# Changing a minibinder against a MerR family regulator

The target was a MerR family transcriptional regulator from Clostridium.

Target sequence: MNFSIKEVAEKLNISQYTLRYYEREGLIPSVQRDNNGRRVYTDADLGWLQIVCCMRATGMSISYIKKYVDLCISSKDTLDERRKIMLEQKEIIEEEIKKYTDLLELVNMKLDYYDKKVSKDELKELIIEKKK

Starting binder sequence: NIRAFFIKFQKRIEKALDAAIAGSDDDDPEKEEEVIRRFMEKMSPAERKIVEKVAKETGQSEAQALYSMAVSGPMSYVDVLLDFMEEELINFP

Computed backbone of the complex, before any changes:
């Protein structure tokens, strides 16, 4: 089945500019044009874009996604290299989870202050201690 | 709240670039550059702080940072956002 750029943008909840950007950066195989020069996306193109959107949703950079796509279309066995890209992304996400956990602790310290469980001076000391 | 502000700014850039390409199937780098130039000229101090931080974190120019922010997903630039959120929490006693 064939899709217009507008239909793909709506399906993936991204802008048409972003779809053009992904094409320019080489994140999808070449997209065909109709007789009027309009982009025509196939089911296979949509499958590729869904994978790219999944990787973007994890916060993966455009350059890492490009490396991944290039490895996927390579004639060589690239399983180890693709595994390494995912491992690096896993480590990035794990660090971000830790930073969110630290932020939650700061929020909890402020709630303890608002609930009068700690003084303003104690709150300041707790924040200083946490930053060590 | 800084999170909502960050997302709204990203969406403004994206929408402006999307509007610049409306009705054309071909790339027009000059139209895109004009949009970015106008954003560079009109950024508030808060918006400029964000762009400067993104540019520094990524090793990009400020113009390049605006382009990359326009195509960002909801999980893009989490480190930048978290740094601003931490600063905000620490500085409001």
């Amino acid at each position: 089945m064939n899709f217009s750029i507008k239909e793909v943008a709506e399906k993936l909840n991204i802008s048409q500019y972003t779809l053009r950007y992904y094409e320019r950066e080489g994140l999808i195989p070449s997209v065909q044009r109709d007789n009027n020069g309009r982009r025509v996306y196939t089911d296979a193109d949509l499958g590729w874009l869904q994978i790219v959107c999944c990787m973007r949703a994890t916060g993966m950079s455009i350059s890492y996604i490009k490396k991944y796509v290039d490895l996927c279309i390579s004639s060589k066995d690239t399983l180890d290299e693709r595994r390494k890209i995912m491992l690096e992304q896993k480590e990035i996400i794990e660090e971000e989870i830790k930073k969110y956990t630290d932020l939650l602790e700061l929020v909890n310290m402020k709630l303890d202050y608002y609930d009068k469980k700690v003084s303003k001076d104690e709150l300041k000391e707790l924040i200083i201690e946490k930053k060590k | 709240n800084i999170r909502a502000f960050f997302i709204k700014f990203q969406k403004r850039i994206e929408k402006a670039l999307d509007a610049a390409i409306a009705g054309s199937d071909d790339d027009d780098p000059e139209k895109e550059e004009e949009v970015i130039r106008r954003f560079m000229e009109k950024m508030s101090p808060a918006e400029r702080k964000i762009v400067e931080k993104v540019a520094k974190e990524t090793g990009q120019s400020e113009a390049q940072a605006l382009y990359s922010m326009a195509v960002s997903g909801p999980m893009s630039y989490v480190d930048v956002l978290l740094d601003f959120m931490e600063e905000e929490l620490i500085n409001f006693p």

All structures were generated by computation, and the effects on binding were predicted from them rather than measured.

## Mutant 1: Glu14His

The starting design served as the first reference. Its Glu14, in helix 1, lay against target Ser15 and hydrogen-bonded to it. With histidine in this place, the modelled interface deteriorated sharply, and the change was discarded.

No reliable bound arrangement emerged. Histidine is shorter, stiffer and usually uncharged, so it probably could not reproduce the glutamate's hydrogen bond.

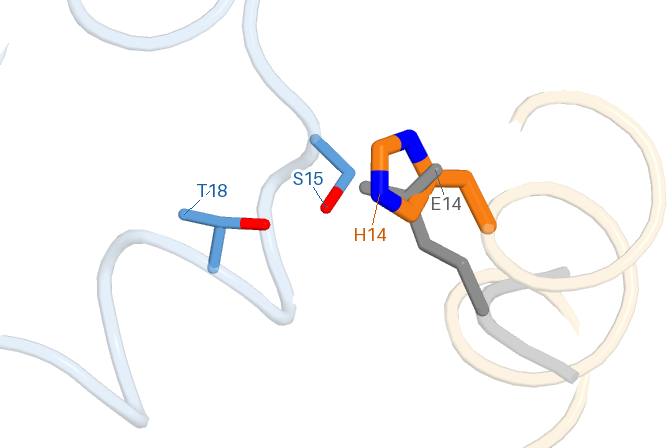
Glu14His near target Ser15 and Thr18, with the old side chain gray, the new one orange and target residues blue. Only one of the repeated predictions is pictured each time, with dashes for its possible hydrogen bonds; the description keeps to bonds found in a majority of the models.

## Mutant 2: Asp18Asn and Ala70Leu

Binder Asp18, in helix 1, hydrogen-bonded to the backbone of target Gln16 and Tyr17, while Ala70, in helix 4, grazed target Thr18. Changing them to asparagine and leucine caused a large deterioration of the modelled interface, and neither was kept.

The binder could not be placed with confidence. Lost charge or crowding by leucine might have been responsible, but this mutant could not separate the two.

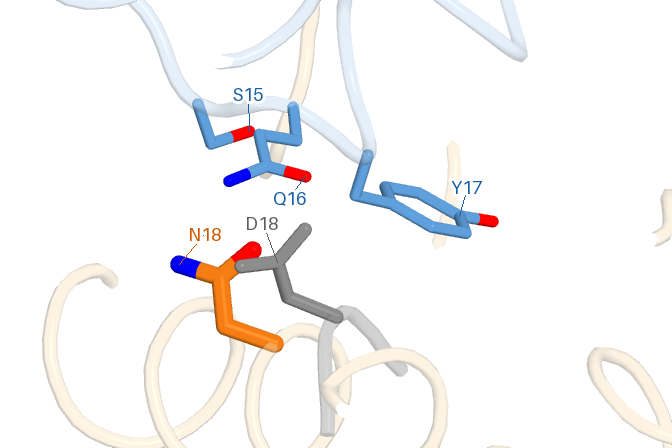
Asp18Asn beside target Ser15, Gln16 and Tyr17.

## Mutant 3: Asp25Pro and Glu86Lys

Asp25, in a binder loop, touched target Gly37 and Arg38 and hydrogen-bonded through its backbone to target Arg33 and Arg39. Glu86, in binder helix 5, rested on target Leu103. The modelled interface was essentially unchanged by the pair, so the reference stayed.

Pro25 kept the backbone bonds and the Arg38 contact, and Lys86 still met Leu103. These interactions apparently did not require acidic side chains.

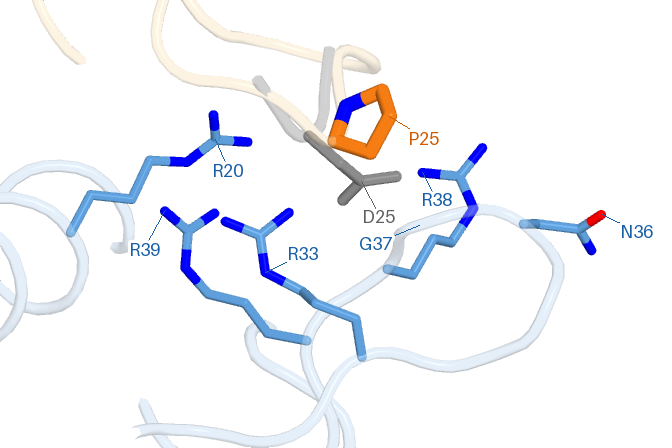
Asp25Pro among target Arg20, Arg33, Asn36, Gly37, Arg38 and Arg39.

## Mutant 4: Val71Ala and Met75Leu

Val71, in binder helix 4, contacted target Tyr17, Thr18 and Tyr21, and its backbone bonded to target Arg56. Met75, in binder helix 5, touched target Ala57. The modelled interface improved, and this mutant became the reference.

Ala71 gave up only Tyr17, and Leu75 met target Thr58 instead of Ala57. Binder Tyr67 gained packing and a backbone hydrogen bond with Tyr17. Target Arg33 lost its bond to binder Asp25 but formed a salt bridge with binder Asp27. The smaller alanine may have let helix 4 settle better, although this mutant alone could not assign the credit.

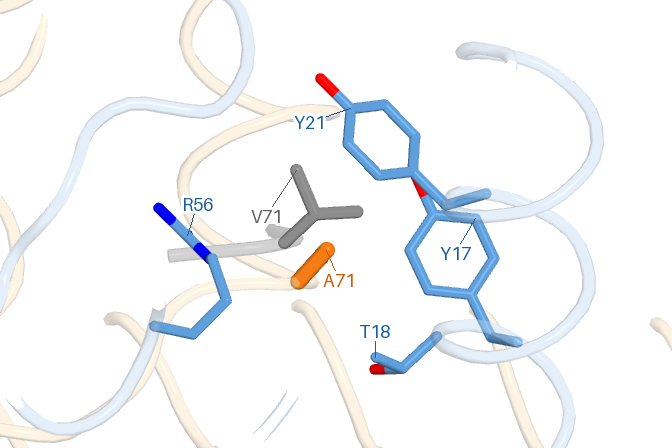
Val71Ala with target Tyr17, Thr18, Tyr21 and Arg56.

## Mutant 5: Pro29Glu and Ser68Leu

In the binder, Pro29 of helix 2 had no lasting target contact, and Ser68 of helix 4 only brushed target Tyr21. When both were changed, the modelled interface deteriorated severely, and the pair was dropped.

No dependable complex was predicted. Removing proline may have altered the start of helix 2, or leucine may have been too bulky beside Tyr21.

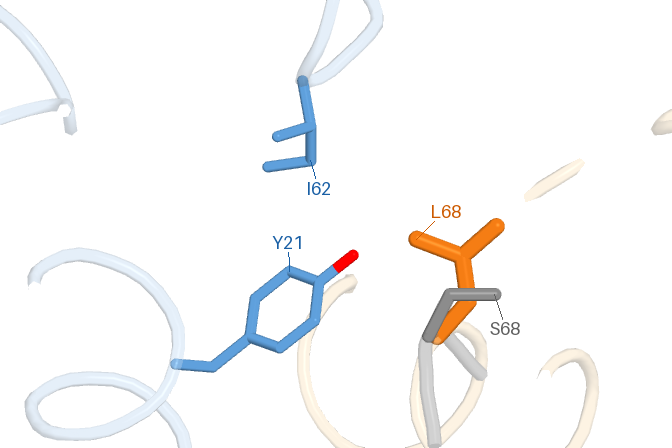
Ser68Leu near target Tyr21 and Ile62.

## Mutant 6: Glu14Leu and Ser24Arg

In the reference, binder Glu14 hydrogen-bonded to target Ser15 and Thr18, and the backbone of binder loop residue Ser24 bonded to target Arg20. Leucine and arginine here made the modelled interface deteriorate greatly and were rejected.

The binder's position became uncertain. A leucine side chain cannot hydrogen-bond, and arginine added positive charge near an arginine-rich surface, so either could have done the damage.

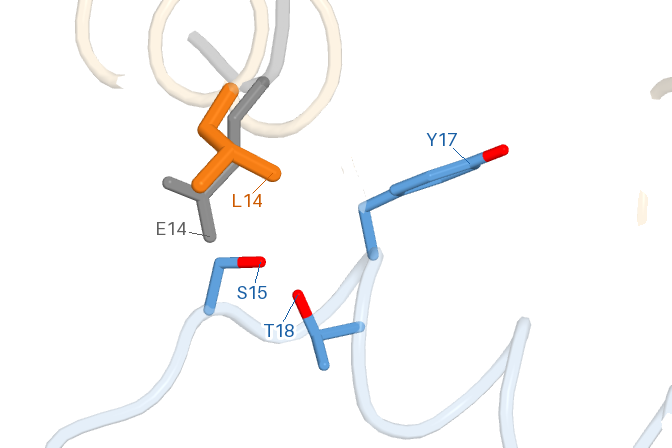
Glu14Leu beside target Ser15, Tyr17 and Thr18.

## Mutant 7: Ser68Leu

Binder Ser68, at the edge of target Tyr21, was now changed to leucine alone. The modelled interface deteriorated, and serine was retained.

Leu68 did press against Tyr21, but the binder lost the Asp27 salt bridge to target Arg33 and the backbone bonds from Tyr67 and Ala71. Target Arg56 bonded to the backbone of binder Ser72 instead. The extra bulk probably shifted neighboring residues at a cost greater than the gain.

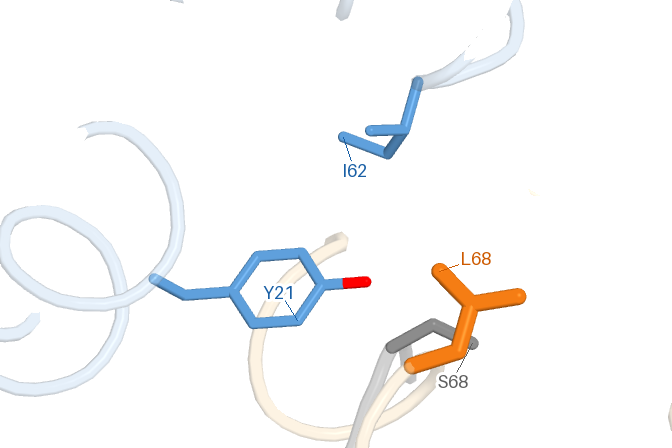
Ser68Leu with target Tyr21 and Ile62.

## Mutant 8: Phe5Gln and Val78Met

Binder Phe5, in helix 1, made no persistent contact with the target, whereas Val78, in helix 5, lay against target Glu96. Together the changes improved the modelled interface, and both entered the reference.

Gln5 likewise had no steady partner, and Met78 still touched Glu96, so the contacts did not explain the gain. Flexible methionine might have fitted better, but neither change was tested alone.

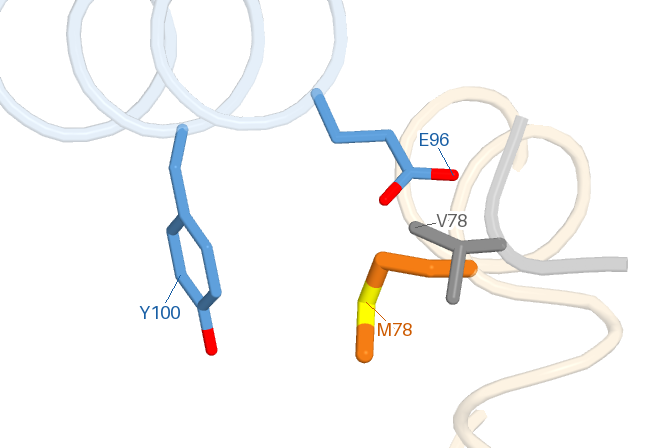
Val78Met near target Glu96 and Tyr100.

## Mutant 9: Glu86Asp and Phe92Glu

Binder Glu86 lay across target Leu103 and Leu106, and Phe92, in the binder's tail, bonded through its backbone to target Lys110. A steep deterioration of the modelled interface followed these changes, and the reference stood.

There was no trustworthy structure to inspect. Aspartate offers the leucines less hydrocarbon and favors helices less than glutamate, but replacing the tail's aromatic ring with a charge may also have mattered.

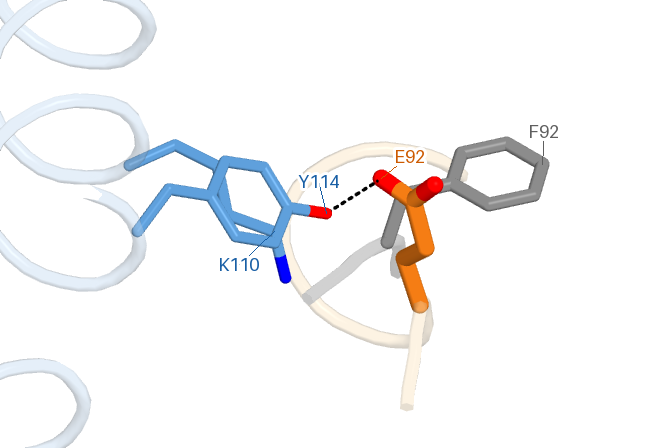
Phe92Glu beside target Lys110 and Tyr114.

## Mutant 10: Ala71Met

Binder Ala71 sat against target Thr18 and Tyr21, with its backbone bonded to target Arg56. With methionine, the modelled interface deteriorated markedly, so alanine remained.

Met71 also reached target Tyr17 but lost the Arg56 bond. New hydrogen bonds appeared elsewhere, yet binder Ile21 left target Gln16, binder Asp27 left target Arg33, and binder Tyr67 lost its backbone bond to Tyr17. The long side chain probably wedged the binder into a poorer position.

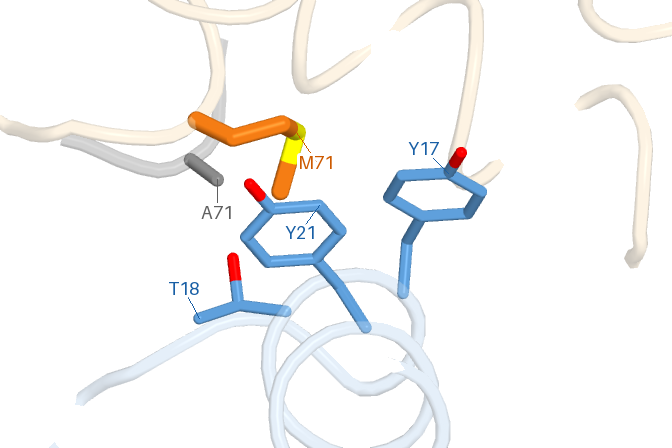
Ala71Met with target Tyr17, Thr18 and Tyr21, the old binder superimposed on the new pose.

## Mutant 11: Met78Arg

Binder Met78, which rested on target Glu96, was changed to arginine. The modelled interface deteriorated, and methionine was kept.

Arg78 formed a salt bridge with Glu96 and a hydrogen bond to the backbone of target Thr58. However, binder Asp79 now lay near the similarly charged Glu96, and binder Asp18, Ile21 and Tyr67 lost packing contacts. These costs seem to have outweighed the new ion pair.

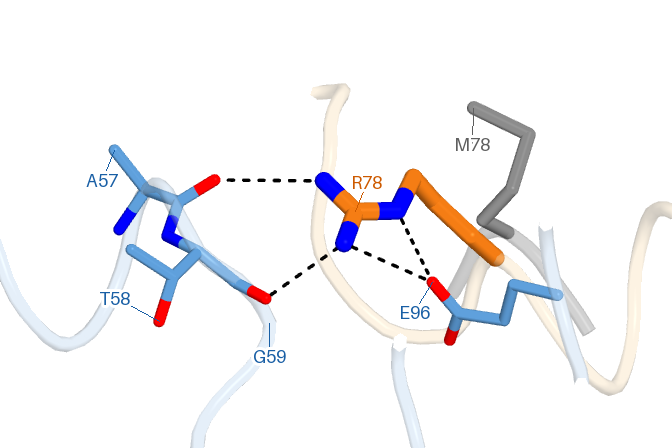
Met78Arg among target Ala57, Thr58, Gly59 and Glu96.

## Mutant 12: Glu32Tyr and Ser72Glu

Glu32, in binder helix 2, touched target Tyr17 and formed a salt bridge with target Arg24. Ser72, in a binder loop, hydrogen-bonded to target Arg56. Changing both left the modelled interface about level, and neither was adopted.

Tyr32 kept the Tyr17 contact without the salt bridge. Glu72 paired with Arg56, hydrogen-bonded to target Tyr21 and touched target Ile62, while binder Ala71 lost its Arg56 bond. Gains and losses may have cancelled.

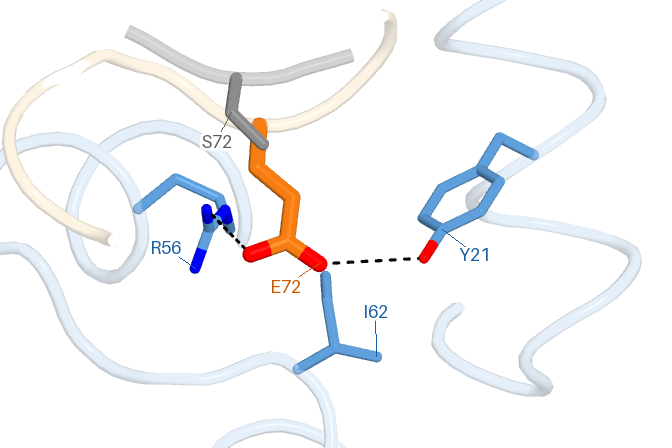
Ser72Glu with target Tyr21, Arg56 and Ile62.

## Mutant 13: Ala71Val

Binder Ala71, next to target Thr18 and Tyr21, was returned to the original valine. This made the modelled interface deteriorate, and the reference kept alanine.

Val71 regained target Tyr17, but the Tyr67 backbone bond and the Asp27 bridge to target Arg33, both acquired by the binder in mutant 4, disappeared. Alanine thus outperformed valine, and methionine by more, suggesting that this site had little room.

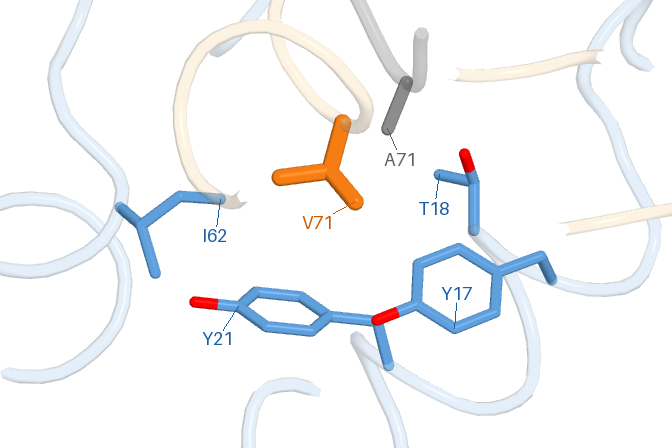
Ala71Val near target Tyr17, Thr18, Tyr21 and Ile62.

## Mutant 14: Asp27Ala

Binder loop residue Asp27 formed salt bridges with target Arg33 and Arg39. On trimming it to alanine, the modelled interface held roughly steady, and the change was not carried forward.

Ala27 merely skimmed target Arg20, while binder Glu14 gained a hydrogen bond to target Thr18. The bridges probably contributed little overall, as often happens when water competes for charged groups.

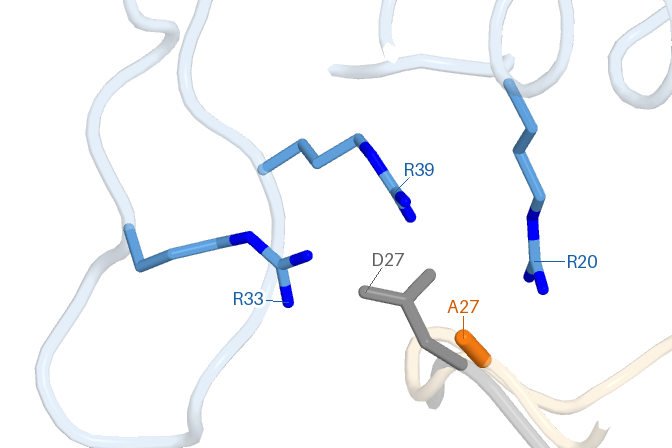
Asp27Ala among target Arg20, Arg33 and Arg39.

## Mutant 15: Asp25Asn and Glu32Ala

Binder Asp25 contacted target Arg33 and Arg38 and held target Arg39 through hydrogen bonds and a salt bridge. Binder Glu32 engaged target Tyr17 and Arg24. With both acids replaced, the modelled interface deteriorated heavily, and the mutant was set aside.

Asn25 lost Arg39 and met target Asn36 and Gly37, while Ala32 had no stable contact. Each charge had been removed without net harm in mutant 3 or 12, so the likelier causes were losing both together, or losing the Arg39 backbone bond or Tyr17 packing that those mutants preserved.

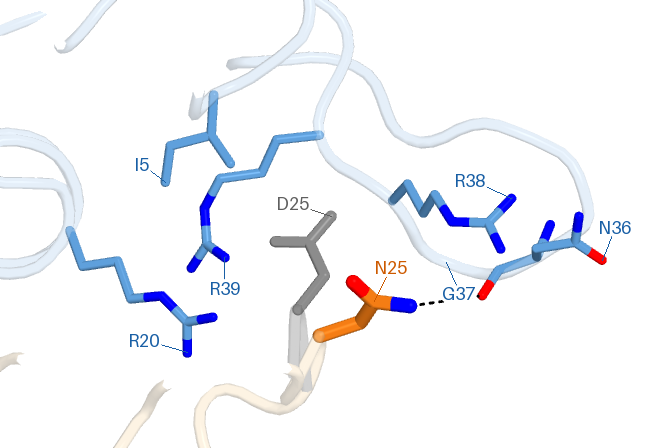
Asp25Asn with target Ile5, Arg20, Asn36, Gly37, Arg38 and Arg39.

## Mutant 16: Gly73His

Gly73, in the loop between binder helices 4 and 5, had no regular partner on the target. Histidine here improved the modelled interface and was taken into the reference.

His73 lay against target Arg56 and Ala57. Binder Ser72 and Ser76 released their hydrogen bonds to Arg56, with Ser76 bonding instead to the backbone of target Gly59, and binder Glu14 bonded to target Thr18. The ring probably filled space that glycine had left empty.

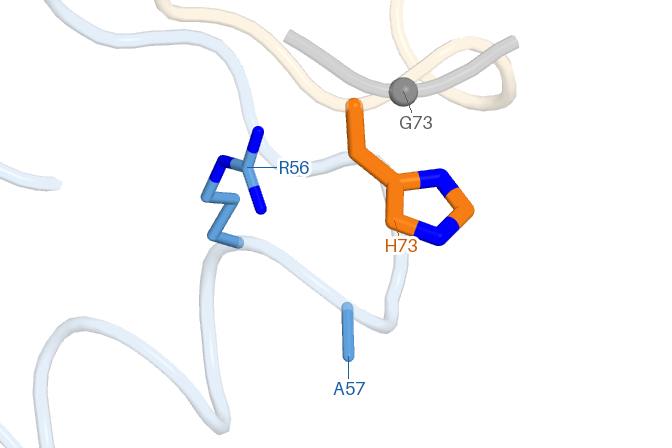
Gly73His beside target Arg56 and Ala57.

## Mutant 17: Phe92Ser

Binder Phe92, whose backbone bonded to target Lys110, was changed to serine. The modelled interface showed no appreciable change, and phenylalanine stayed.

Ser92 preserved the backbone bond and added a side-chain hydrogen bond to the same lysine. The ring therefore seemed dispensable, and its loss alone was unlikely to explain mutant 9.

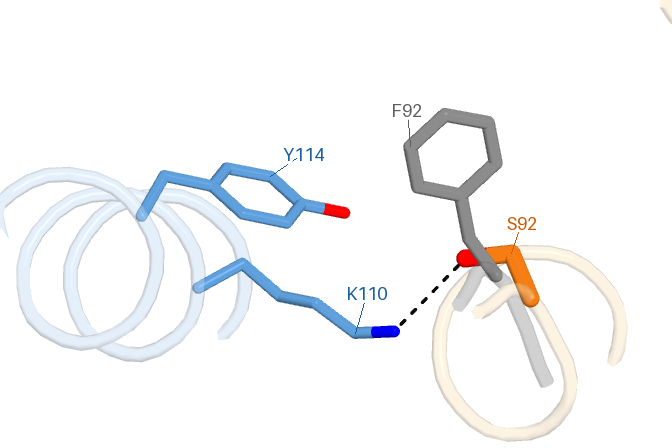
Phe92Ser near target Lys110 and Tyr114.

## Mutant 18: His73Trp

Binder His73, in contact with target Arg56 and Ala57, was enlarged to tryptophan. The modelled interface deteriorated sharply, leaving histidine in the reference.

Trp73 touched only Ala57, and the bonds from binder Ala71 to Arg56 and from binder Ser76 to target Gly59 vanished. A space that suited histidine was apparently too small for the fused rings.

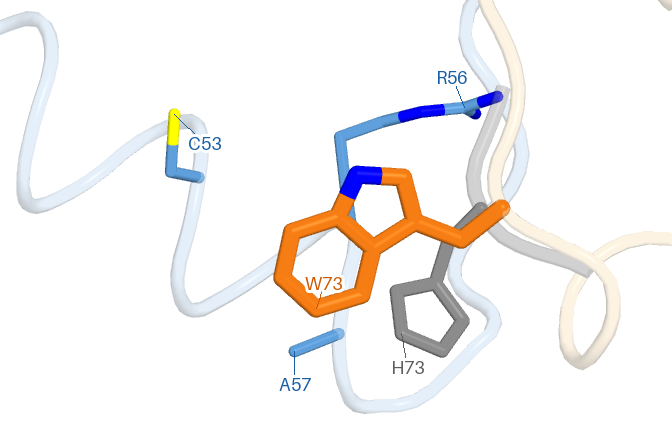
His73Trp with target Cys53, Arg56 and Ala57.

## Mutant 19: Asp18Asn and Ala22Val

Binder Asp18 touched target Ser15 and bonded to the backbone of target Gln16 and Tyr17, while binder loop residue Ala22 had no consistent contact. After both changes the modelled interface was much as before, and the reference was retained.

Asn18 kept those interactions and also leaned on Tyr17, which binder Ile21 no longer touched. Val22 scarcely reached Gln16. An amide apparently could stand in for the acid, pointing to Ala70Leu as the likelier problem in mutant 2, although the backgrounds differed.

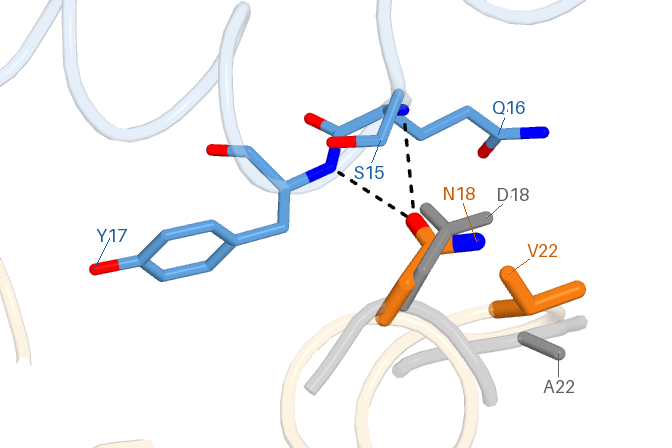
Asp18Asn and Ala22Val near target Ser15, Gln16 and Tyr17.

## The resulting design

The best design was mutant 16, which carried Phe5Gln, Val71Ala, Gly73His, Met75Leu and Val78Met. Its modelled interface was greatly improved over the start and was predicted with confidence.

Final binder sequence: NIRAQFIKFQKRIEKALDAAIAGSDDDDPEKEEEVIRRFMEKMSPAERKIVEKVAKETGQSEAQALYSMAASHPLSYMDVLLDFMEEELINFP

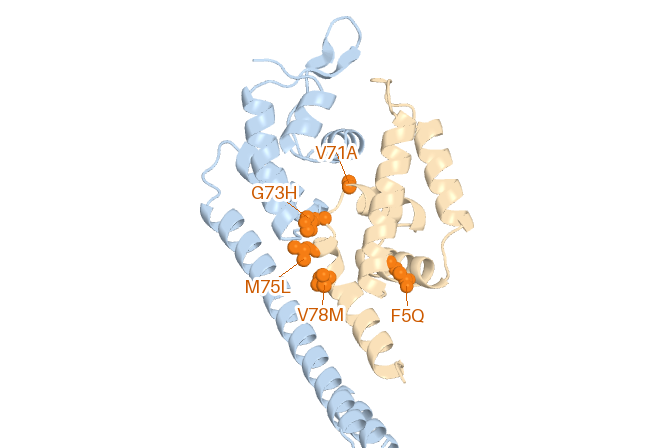
The final complex, with the target pale blue, the binder pale orange and side chains that differ from the start as orange spheres.

## What the target wants from a binder

Around target Ser15 to Tyr21, the predictions favored hydrogen-bond acceptors on binder helix 1: glutamate at 14 and aspartate or asparagine at 18. Binder Leu17, Ile21, Glu32 and Tyr67 surrounded target Tyr17. Helix 4 fared best with small residues, namely serine at 68, alanine at 71 and probably alanine at 70.

Target Arg20, Arg33 and Arg39 were held by the backbone of binder residues 24 to 26, and individual acidic side chains nearby appeared replaceable. Beside target Arg56 and Ala57, binder position 73 favored histidine over glycine or tryptophan. Binder Met78, Leu82, Met85, Glu86 and Leu89 laid mostly nonpolar surface along the target helix from Glu96 to Lys110, supported by salt bridges from binder Asp79 and Asp83 to target Lys99, although most of these positions were never varied.

In the binder, the predictions argued against replacing Glu14, adding bulk at 68 or 71, and placing tryptophan at 73 or arginine at 78. They also disfavored Asp25Asn with Glu32Ala, and Glu86Asp with Phe92Glu. Overall, they favored side chains sized to the available space over those that gained a local contact while disturbing the surrounding fit.